# A nanobody on the helical face of a Pseudomonas histidine kinase

The surface covered by this nanobody, on a histidine kinase from Pseudomonas, was mostly helical. An exposed tryptophan and several leucines formed a nonpolar patch, bordered by acidic and basic side chains and an adjoining loop.

Target sequence, possibly a single domain of the kinase: MDDDDAKHGNVRTFQQDAKRLLAVADDCMAHLHLIANDPDACRCLGTALAALVRRSALAGVDEVTRHAEQLRYLLYGACQQRCLAGPVLPCAQACLTLLAWQLELLDPQTCRIGLDEQEQHRLLDDLTSALYLAGLRGHPSRSPLAFSRAAEDP

Starting nanobody: QVQLQESGGGLVQAGGSLRVSCAASGRTSSIKSMAWFRQAPGKEREFLAAMANDGYTIYGDSVRGRFTISRDYAKNSVDLQLDGLRPEDTAVYYCAALIRETYYGYSYFTLYWGQGTQVTVSS

Computed backbone of the complex, before any changes:
């Protein structure tokens, strides 16, 4: 078995699975628009994003891995603080849409996506800002660092 | 069941500008993002830019600075302003919609395509 054929197969399989995982995440987001901070939707969203991080890392798709991991971490904090509501939801949705474009544009042969990385940074900054404002209303003592974070995931 | 109609293509001299528009109809509530691509003869289709529902823009590596994506809320359309055109920009410009679609009980993100509009840049 040659290594290039196995790698291309792994990336293509990842793309198929990831489109399904994003559809699950999108369903969780739609539910959160109806029932803010619903614990089941938060858990489902977190599980879908965790699976996406794992599978993209195994497939060697670093750009998707970084974006999904950053998003998962921010949304984990938001769920714990019950801040996944209001203005945070559109920002989170925009990040998911970028992930969907990354998956559509991923070239399995080169592992390149061809998107400007500034877009990822801008969208994550907007989400972080929305979470900071939501966190201040519930936790006045502290900086945005309450939502950024150590890798504690097993 | 989403229909995409491009318009605004044509012939323009080098250095000129052109605006292409994409109007969506049908089940537009399933659209998560709209995008522009192009395909020159003998080349693969190239991503140019996308607009998310909330207004965020996403640009391909090769066109930032010359092409600008924007939304016309009144027409429910997404436009691409093409500035500083060169003969190398000659291509069919395609609109695409990123849609959540269901297949045998499984939901996926996928693309629907318009028929394209020709942009020709003469020297």
């Amino acid at each position: 078995m040659d290594d290039d054929d196995a790698k291309h197969g792994n990336v293509r399989t990842f793309q198929q699975d990831a489109k399904r995982l994003l559809a699950v995440a999108d369903d969780c987001m739609a539910h959160l628009h109806l029932i803010a901070n619903d614990p089941d939707a938060c858990r489902c969203l977190g599980t879908a994003l965790a699976a996406l991080v794992r599978r993209s890392a195994l497939a060697g798709v670093d750009e998707v891995t970084r974006h999904a991991e950053q998003l998962r971490y921010l949304l984990y904090g938001a769920c714990q603080q019950r801040c996944l509501a209001g203005p945070v939801l559109p920002c989170a949705q925009a990040c998911l849409t970028l992930l969907a474009w990354q998956l559509e544009l991923l070239d399995p042969q080169t592992c390149r996506i061809g998107l400007d990385e500034q877009e990822q940074h801008r969208l994550l900054d907007d989400l972080t800002s929305a979470l900071y404002l939501a966190g201040l209303r519930g936790h006045p003592s502290r900086s945005p660092l309450a939502f950024s974070r150590a890798a504690e995931d097993p | 069941q989403v229909q995409l109609q491009e318009s605004g293509g044509g012939l323009v001299q080098a250095g000129g500008s052109l605006r292409v528009s994409c109007a969506a109809s049908g089940r537009t509530s399933s659209i998560k993002s709209m995008a522009w691509f192009r395909q020159a003869p003998g080349k693969e289709r190239e991503f140019l830019a996308a607009m998310a529902n909330d207004g965020y823009t996403i640009y391909g590596d090769s066109v930032r600075g010359r092409f600008t994506i924007s939304r016309d809320y009144a027409k429910n359309s997404v436009d691409l302003q093409l500035d500083g055109l060169r003969p190398e920009d000659t291509a069919v410009y395609y609109c695409a919609a990123l849609i959540r679609e269901t297949y045998y009980g499984y939901s996926y993100f996928t693309l629907y395509w318009g028929q394209g509009t020709q942009v020709t840049v003469s020297s």

Residues are numbered sequentially along each chain, without an antibody numbering scheme. Every structure and binding outcome here was computed, and none was measured.

Initially, nanobody residues from CDR1, CDR2, CDR3 and the framework surrounded target Trp101. CDR2 also reached toward target Leu123, while the nanobody's Lys32 and Arg100 formed salt bridges with target Asp26. A script chose the swaps, applying them at each step to the current lead, the best design up to that point.

## Step 1: Y56V

Predicted binding after Y56V remained comparable, and the starting design stayed the lead. In CDR2, Tyr56 had rested against target Ala94, Leu123 and Asp126, hydrogen-bonding to the aspartate. Valine kept only the contacts with Ala94 and Leu123, suggesting that nonpolar packing mattered more here than the hydrogen bond.

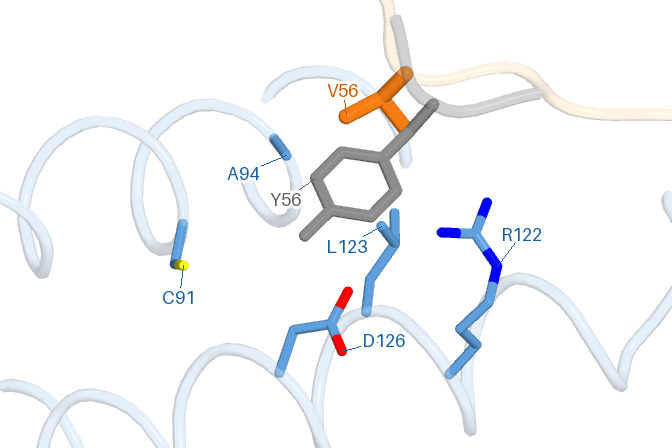
Y56V beside target Ala94, Leu123 and Asp126, with the old side chain gray, the new one orange and target residues blue. In every panel, a dashed line is a polar contact in that particular model; some don't hold up in repeat predictions, and the text doesn't count them.

## Step 2: S107P and F109G

The S107P/F109G variant was predicted to bind less tightly than the current lead and was dropped. In CDR3, proline settled against target Ala23, which serine had only grazed. Glycine, however, gave up the phenylalanine's contacts with target Leu22, Ala23, Asp26 and Ala100, and CDR2 contacts shifted too. Losing the ring was a plausible cause, although neither swap was tried alone.

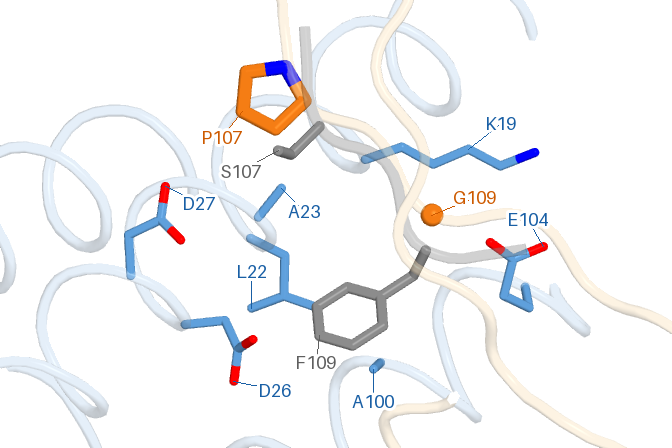
S107P and F109G near target Leu22, Ala23, Asp26 and Ala100.

## Step 3: R100K

Relative to the current lead, R100K made the modelled interaction stronger and was carried forward. Lysine preserved this CDR3 position's salt bridges to target Asp26 and Asp27 and added contact with Ala23. The nanobody's Tyr108 also came to lie against target Arg20. The slimmer cation may have fitted the helix better while still satisfying its acids.

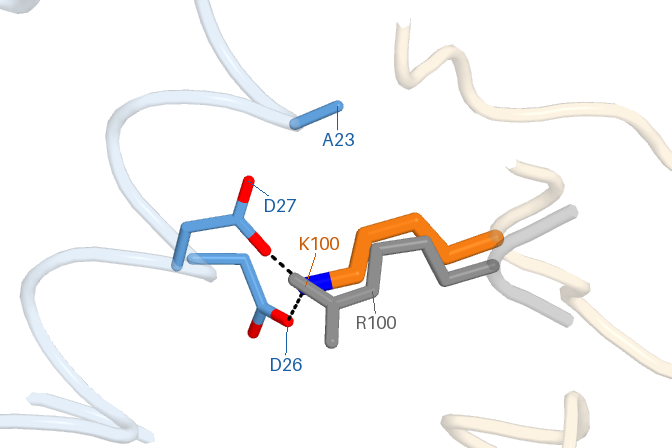
R100K with target Ala23, Asp26 and Asp27.

## Step 4: A35Q

Predicted binding strength for A35Q was far lower than for the current lead, and the swap was discarded. Ala35 of CDR1 had sat directly against target Trp101. With glutamine, no reliable bound arrangement emerged. The longer, polar side chain probably crowded the space occupied by the indole ring.

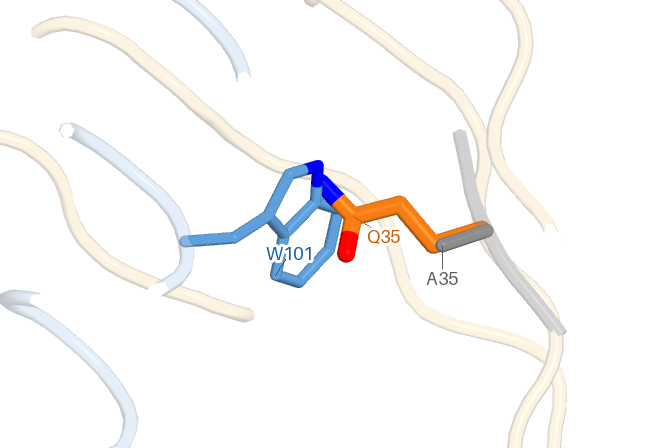
A35Q near target Trp101, with the variant overlaid on the earlier design's pose.

## Step 5: Y59H and L98F

Together, Y59H and L98F were a predicted loss for binding, leaving the lead unchanged. CDR2 position 59 only brushed target Glu119 with either side chain. In CDR3, phenylalanine met target Ala100, Trp101 and Glu104 just as leucine had, but nanobody Tyr108 lost contact with target Arg20. The bulkier ring may have disturbed the loop, though the histidine could also have contributed.

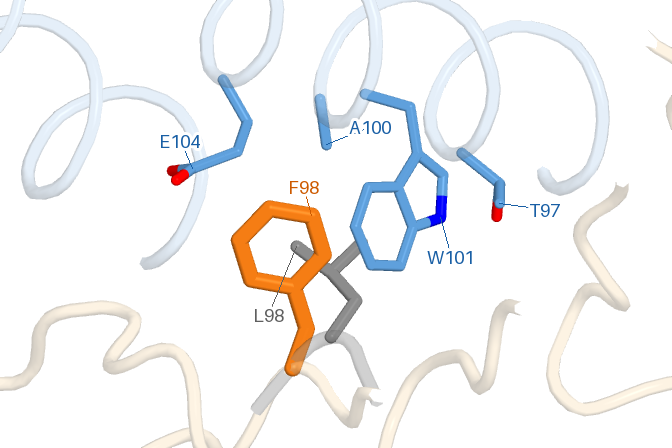
L98F beside target Ala100, Trp101 and Glu104.

## Step 6: A96F

A96F was expected to lower affinity and was not kept. Alanine at the base of CDR3 had scarcely reached target Trp101, whereas phenylalanine pressed against both Trp101 and Leu105. Other contacts appeared, while nanobody Tyr56 parted from target Leu123. Despite the added nonpolar contact, the ring may have wedged the nanobody into a poorer fit.

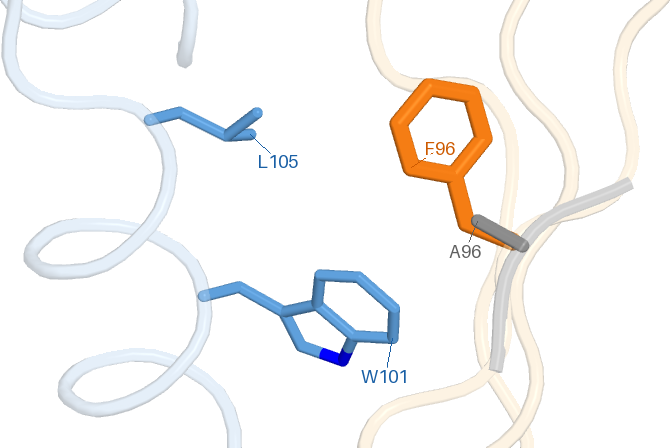
A96F with target Trp101 and Leu105.

## Step 7: L98V and F109V

Predicted binding after L98V and F109V deteriorated sharply, so the lead stood. Between them, the nanobody's Leu98 and Phe109 had covered target Leu22, Ala23, Asp26, Ala100, Trp101 and Glu104. The double valine variant could not be placed with confidence. Shortening both side chains probably removed too much CDR3 packing, but their separate costs were unresolved.

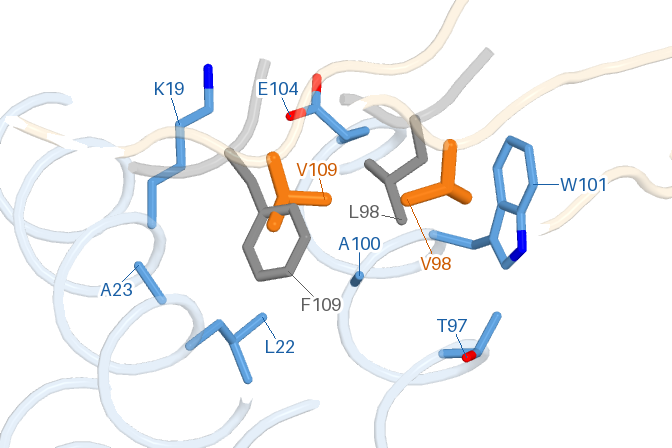
L98V and F109V near target Leu22, Ala23, Ala100, Trp101 and Glu104.

## Step 8: L111E

The L111E variant was computed to bind less tightly than the current lead and was set aside. Leu111 of CDR3 had lain against target Trp101 and Glu104. Glutamate formed a salt bridge with target Lys19, but lost the tryptophan and brought its negative charge close to Glu104. Repulsion and lost packing apparently outweighed the new ion pair.

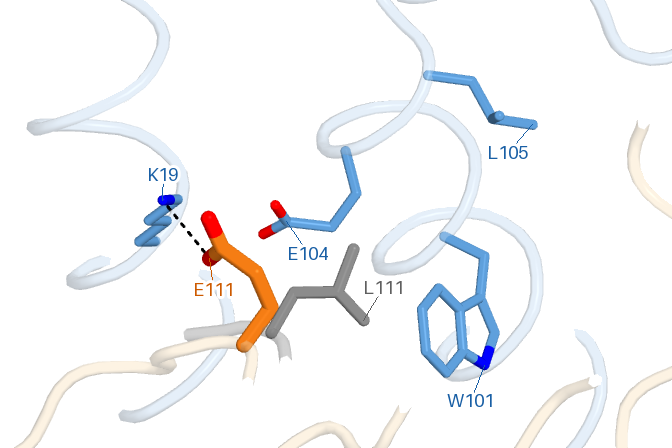
L111E among target Lys19, Trp101 and Glu104.

## Step 9: L111I

L111I made the modelled interaction neither clearly stronger nor weaker, and leucine was retained. Isoleucine kept both target partners, Trp101 and Glu104. Nearby, nanobody Tyr108 gained contact with target Lys19, and nanobody Leu98 lost target Glu104. The site seemed to accept different branching when size and nonpolar character were preserved.

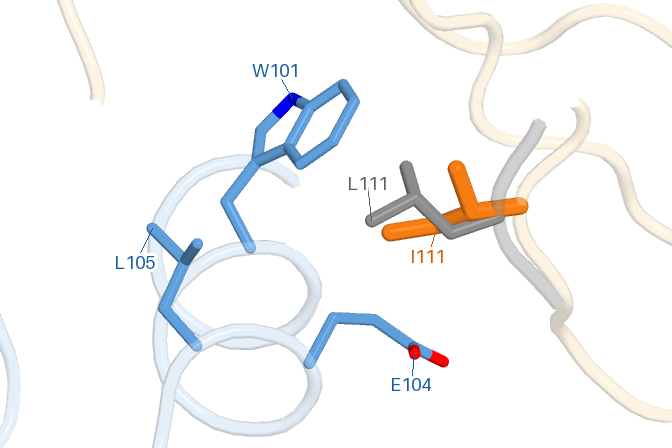
L111I beside target Trp101 and Glu104.

## Step 10: T110I

Predicted binding strength for T110I was lower than for the current lead, which stayed in place. Threonine and isoleucine at this CDR3 position each made only marginal contact with target Glu104. The contacts did not explain the decline.

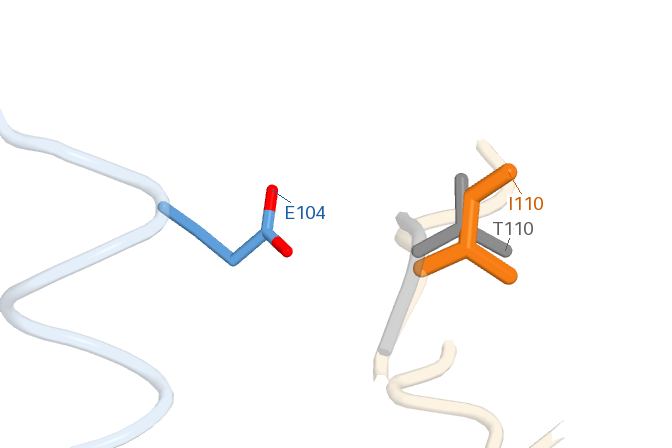
T110I near target Glu104.

## Step 11: L98I and Y108T

L98I with Y108T was a predicted gain for binding, and both swaps joined R100K in the lead. Isoleucine maintained leucine's contacts with target Ala100, Trp101 and Glu104. Threonine only skimmed the helix around target Arg20, where Tyr108 had rested, and the nanobody's Tyr106 now met that arginine. CDR3 may have settled more favorably, but neither swap could be credited individually.

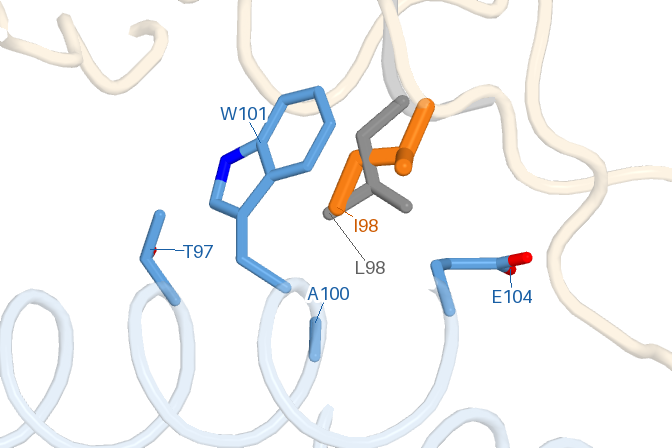
L98I with target Ala100, Trp101 and Glu104.

## Step 12: S33A and A35G

S33A and A35G together were expected to lower affinity greatly and were rejected. Alanine at CDR1 position 33 still touched target Trp101 but lacked the hydroxyl for serine's hydrogen bond. Glycine at position 35 hardly reached the ring, and nanobody Tyr56 lost target Cys91. The pair probably loosened the pocket around the tryptophan, with each swap's share unknown.

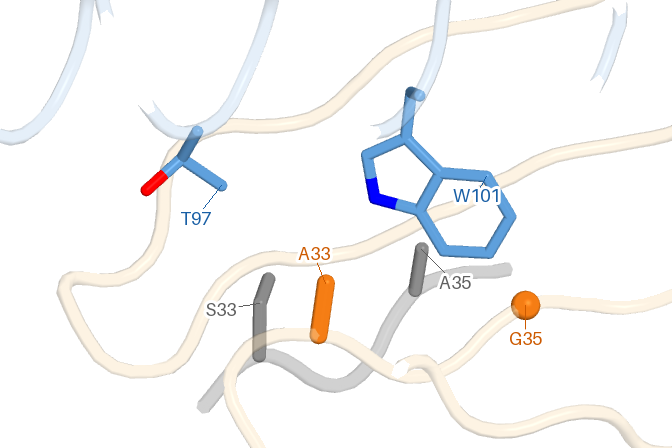
S33A and A35G near target Thr97 and Trp101.

## Step 13: K32N

Predicted binding after K32N remained comparable, and the lead kept its lysine. The CDR1 salt bridge to target Asp26 became a hydrogen bond from asparagine. A neutral donor appeared sufficient, perhaps because nanobody Lys100 still supplied positive charge nearby.

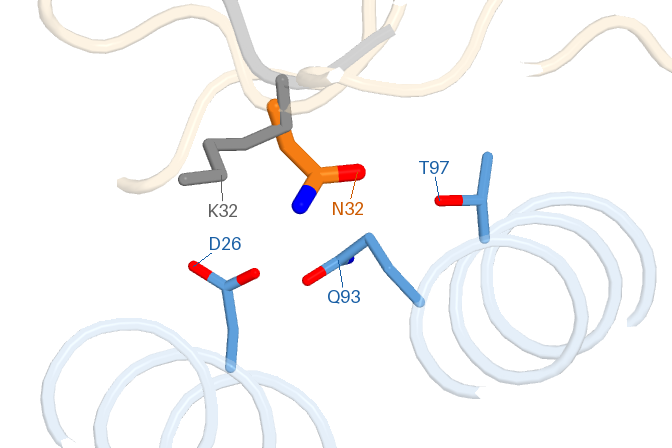
K32N with target Asp26, Gln93 and Thr97.

## Step 14: I58N and L111V

The I58N/L111V variant was predicted to bind far less tightly than the current lead and went no further. Ile58 of CDR2 had nestled against target Thr97, Glu119 and Leu123, and Leu111 of CDR3 against target Trp101 and Glu104. The variant yielded no dependable pose. Making one side chain polar and shortening the other may have undermined both patches, though either swap could have dominated.

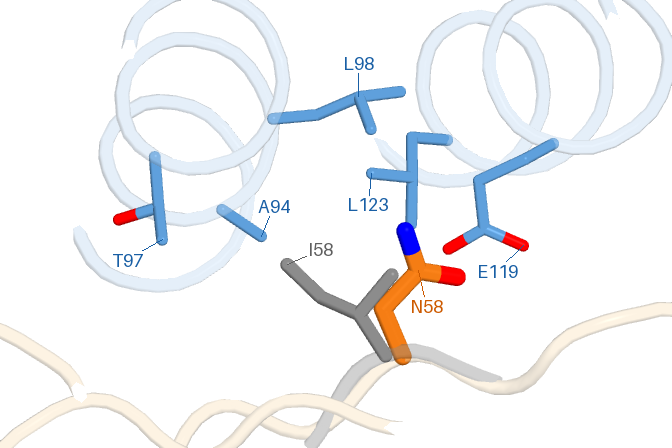
I58N near target Thr97, Glu119 and Leu123, with the variant overlaid on the earlier design's pose.

## Step 15: D54Q

Relative to the current lead, D54Q made the modelled interaction stronger and was adopted. In CDR2, aspartate had lightly touched target Pro90 and Gln93, and glutamine merely grazed Pro90. Elsewhere, nanobody Ala52 met target Ala94 and framework Arg64 gained a salt bridge to target Asp116. Nanobody Tyr56 lost its hydrogen bond to target Asp126, and Ile58 its contact with target Leu123. Any benefit was probably indirect, perhaps from removing a negative charge facing an acid-rich surface.

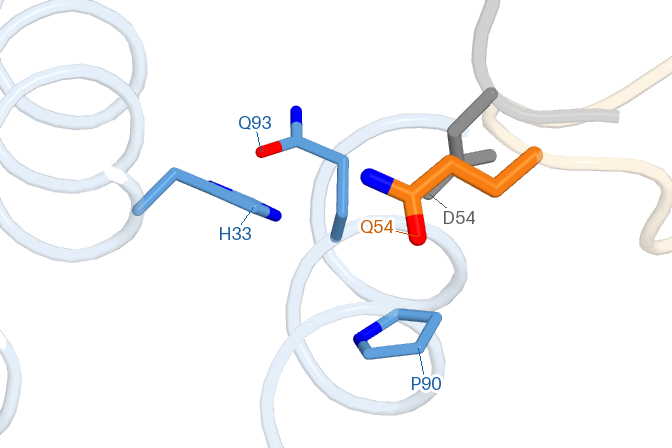
D54Q near target Pro90 and Gln93.

## Step 16: I98L and S107D

Predicted binding strength with I98L and S107D was about level with the current lead, and neither was kept. Leucine met the same target residues as isoleucine: Ala100, Trp101 and Glu104. Aspartate replaced a loosely contacting serine and sat near the like charge of target Asp27. Nanobody Thr108 lost target Arg20, and Phe109 lost target Ala100. This edge of CDR3 seemed to tolerate some rearrangement.

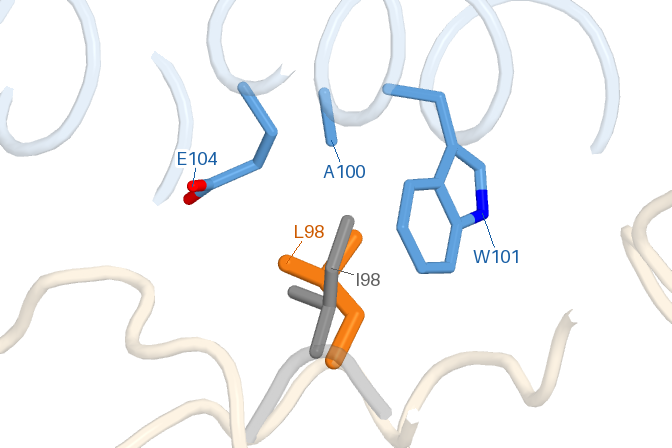
I98L beside target Ala100, Trp101 and Glu104.

## Step 17: I98W and T108L

I98W with T108L was a predicted loss for binding, so the lead was unchanged. Tryptophan retained target Ala100, Trp101 and Glu104, leucine retained target Arg20, and both reached target Lys19. Meanwhile, nanobody Tyr59 lost a backbone hydrogen bond to target Glu119. The combined bulk in CDR3 may have shifted the nanobody at CDR2's expense.

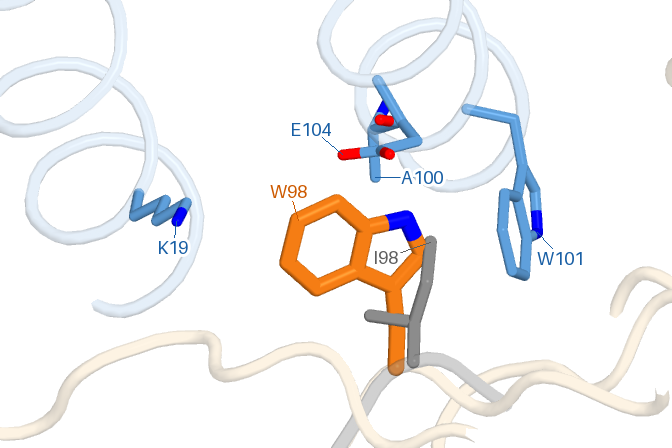
I98W among target Lys19, Ala100, Trp101 and Glu104.

## Step 18: I98L and Y104G

I98L and Y104G were expected to leave affinity roughly intact and were not carried forward. Leucine again preserved the contacts with target Ala100, Trp101 and Glu104. CDR3 position 104 had no persistent target partner as tyrosine or glycine, suggesting that its ring contributed little. Nanobody Phe109 lost target Ala100, and framework Glu44 approached the like-charged target Asp107, with no clear net cost.

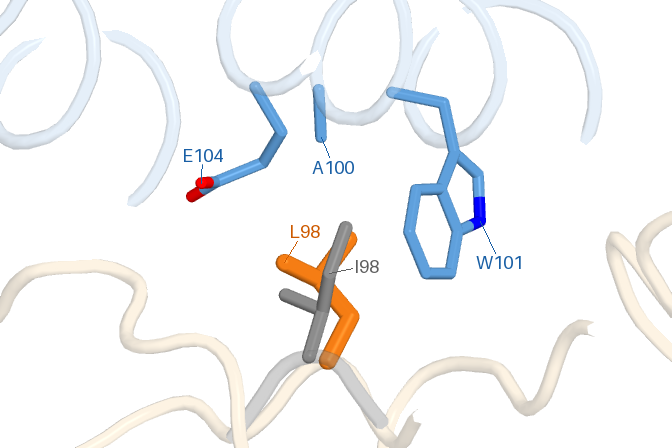
I98L with target Ala100, Trp101 and Glu104.

## What the target favored

The best design was the lead from step 15, carrying D54Q, L98I, R100K and Y108T. Its interface was modelled with confidence, and its predicted binding was far stronger than that of the starting nanobody.

Final nanobody: QVQLQESGGGLVQAGGSLRVSCAASGRTSSIKSMAWFRQAPGKEREFLAAMANQGYTIYGDSVRGRFTISRDYAKNSVDLQLDGLRPEDTAVYYCAAIIKETYYGYSTFTLYWGQGTQVTVSS

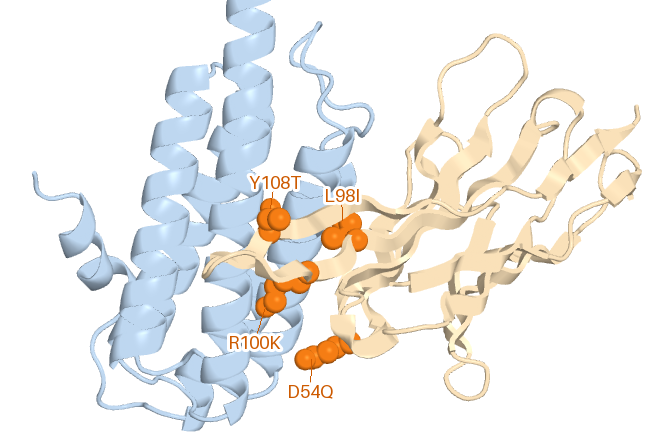
The final complex, with the target pale blue, the nanobody pale orange and side chains that differ from the start shown as orange spheres.

Above all, the predictions favored a close-fitting pocket for target Trp101. The nanobody supplied a hydrogen bond from Ser33, small side chains at Ala35 and Ala96, and leucine or isoleucine at positions 98 and 111. Its Phe37, Phe47 and Ala50, never varied, completed the nonpolar cover over target Trp101 and Leu105.

On the flanks, the favored designs kept the nanobody's Phe109 against target Leu22 and Ala23, and a nonpolar Ile58 in CDR2, although both were changed only in paired swaps. Target Asp26 and Asp27 were better served by lysine than arginine at nanobody position 100. Position 32 accepted a neutral hydrogen-bond donor, position 56 accepted valine, and position 54 did better with glutamine than aspartate.

The predictions argued against enlarging nanobody positions 35 or 96, placing an acid at 111 beside target Glu104, or putting isoleucine at 110. Paired swaps that trimmed the tryptophan pocket or put an aromatic ring at nanobody position 98 also fared poorly. Across this surface, the models favored a snug fit over added bulk.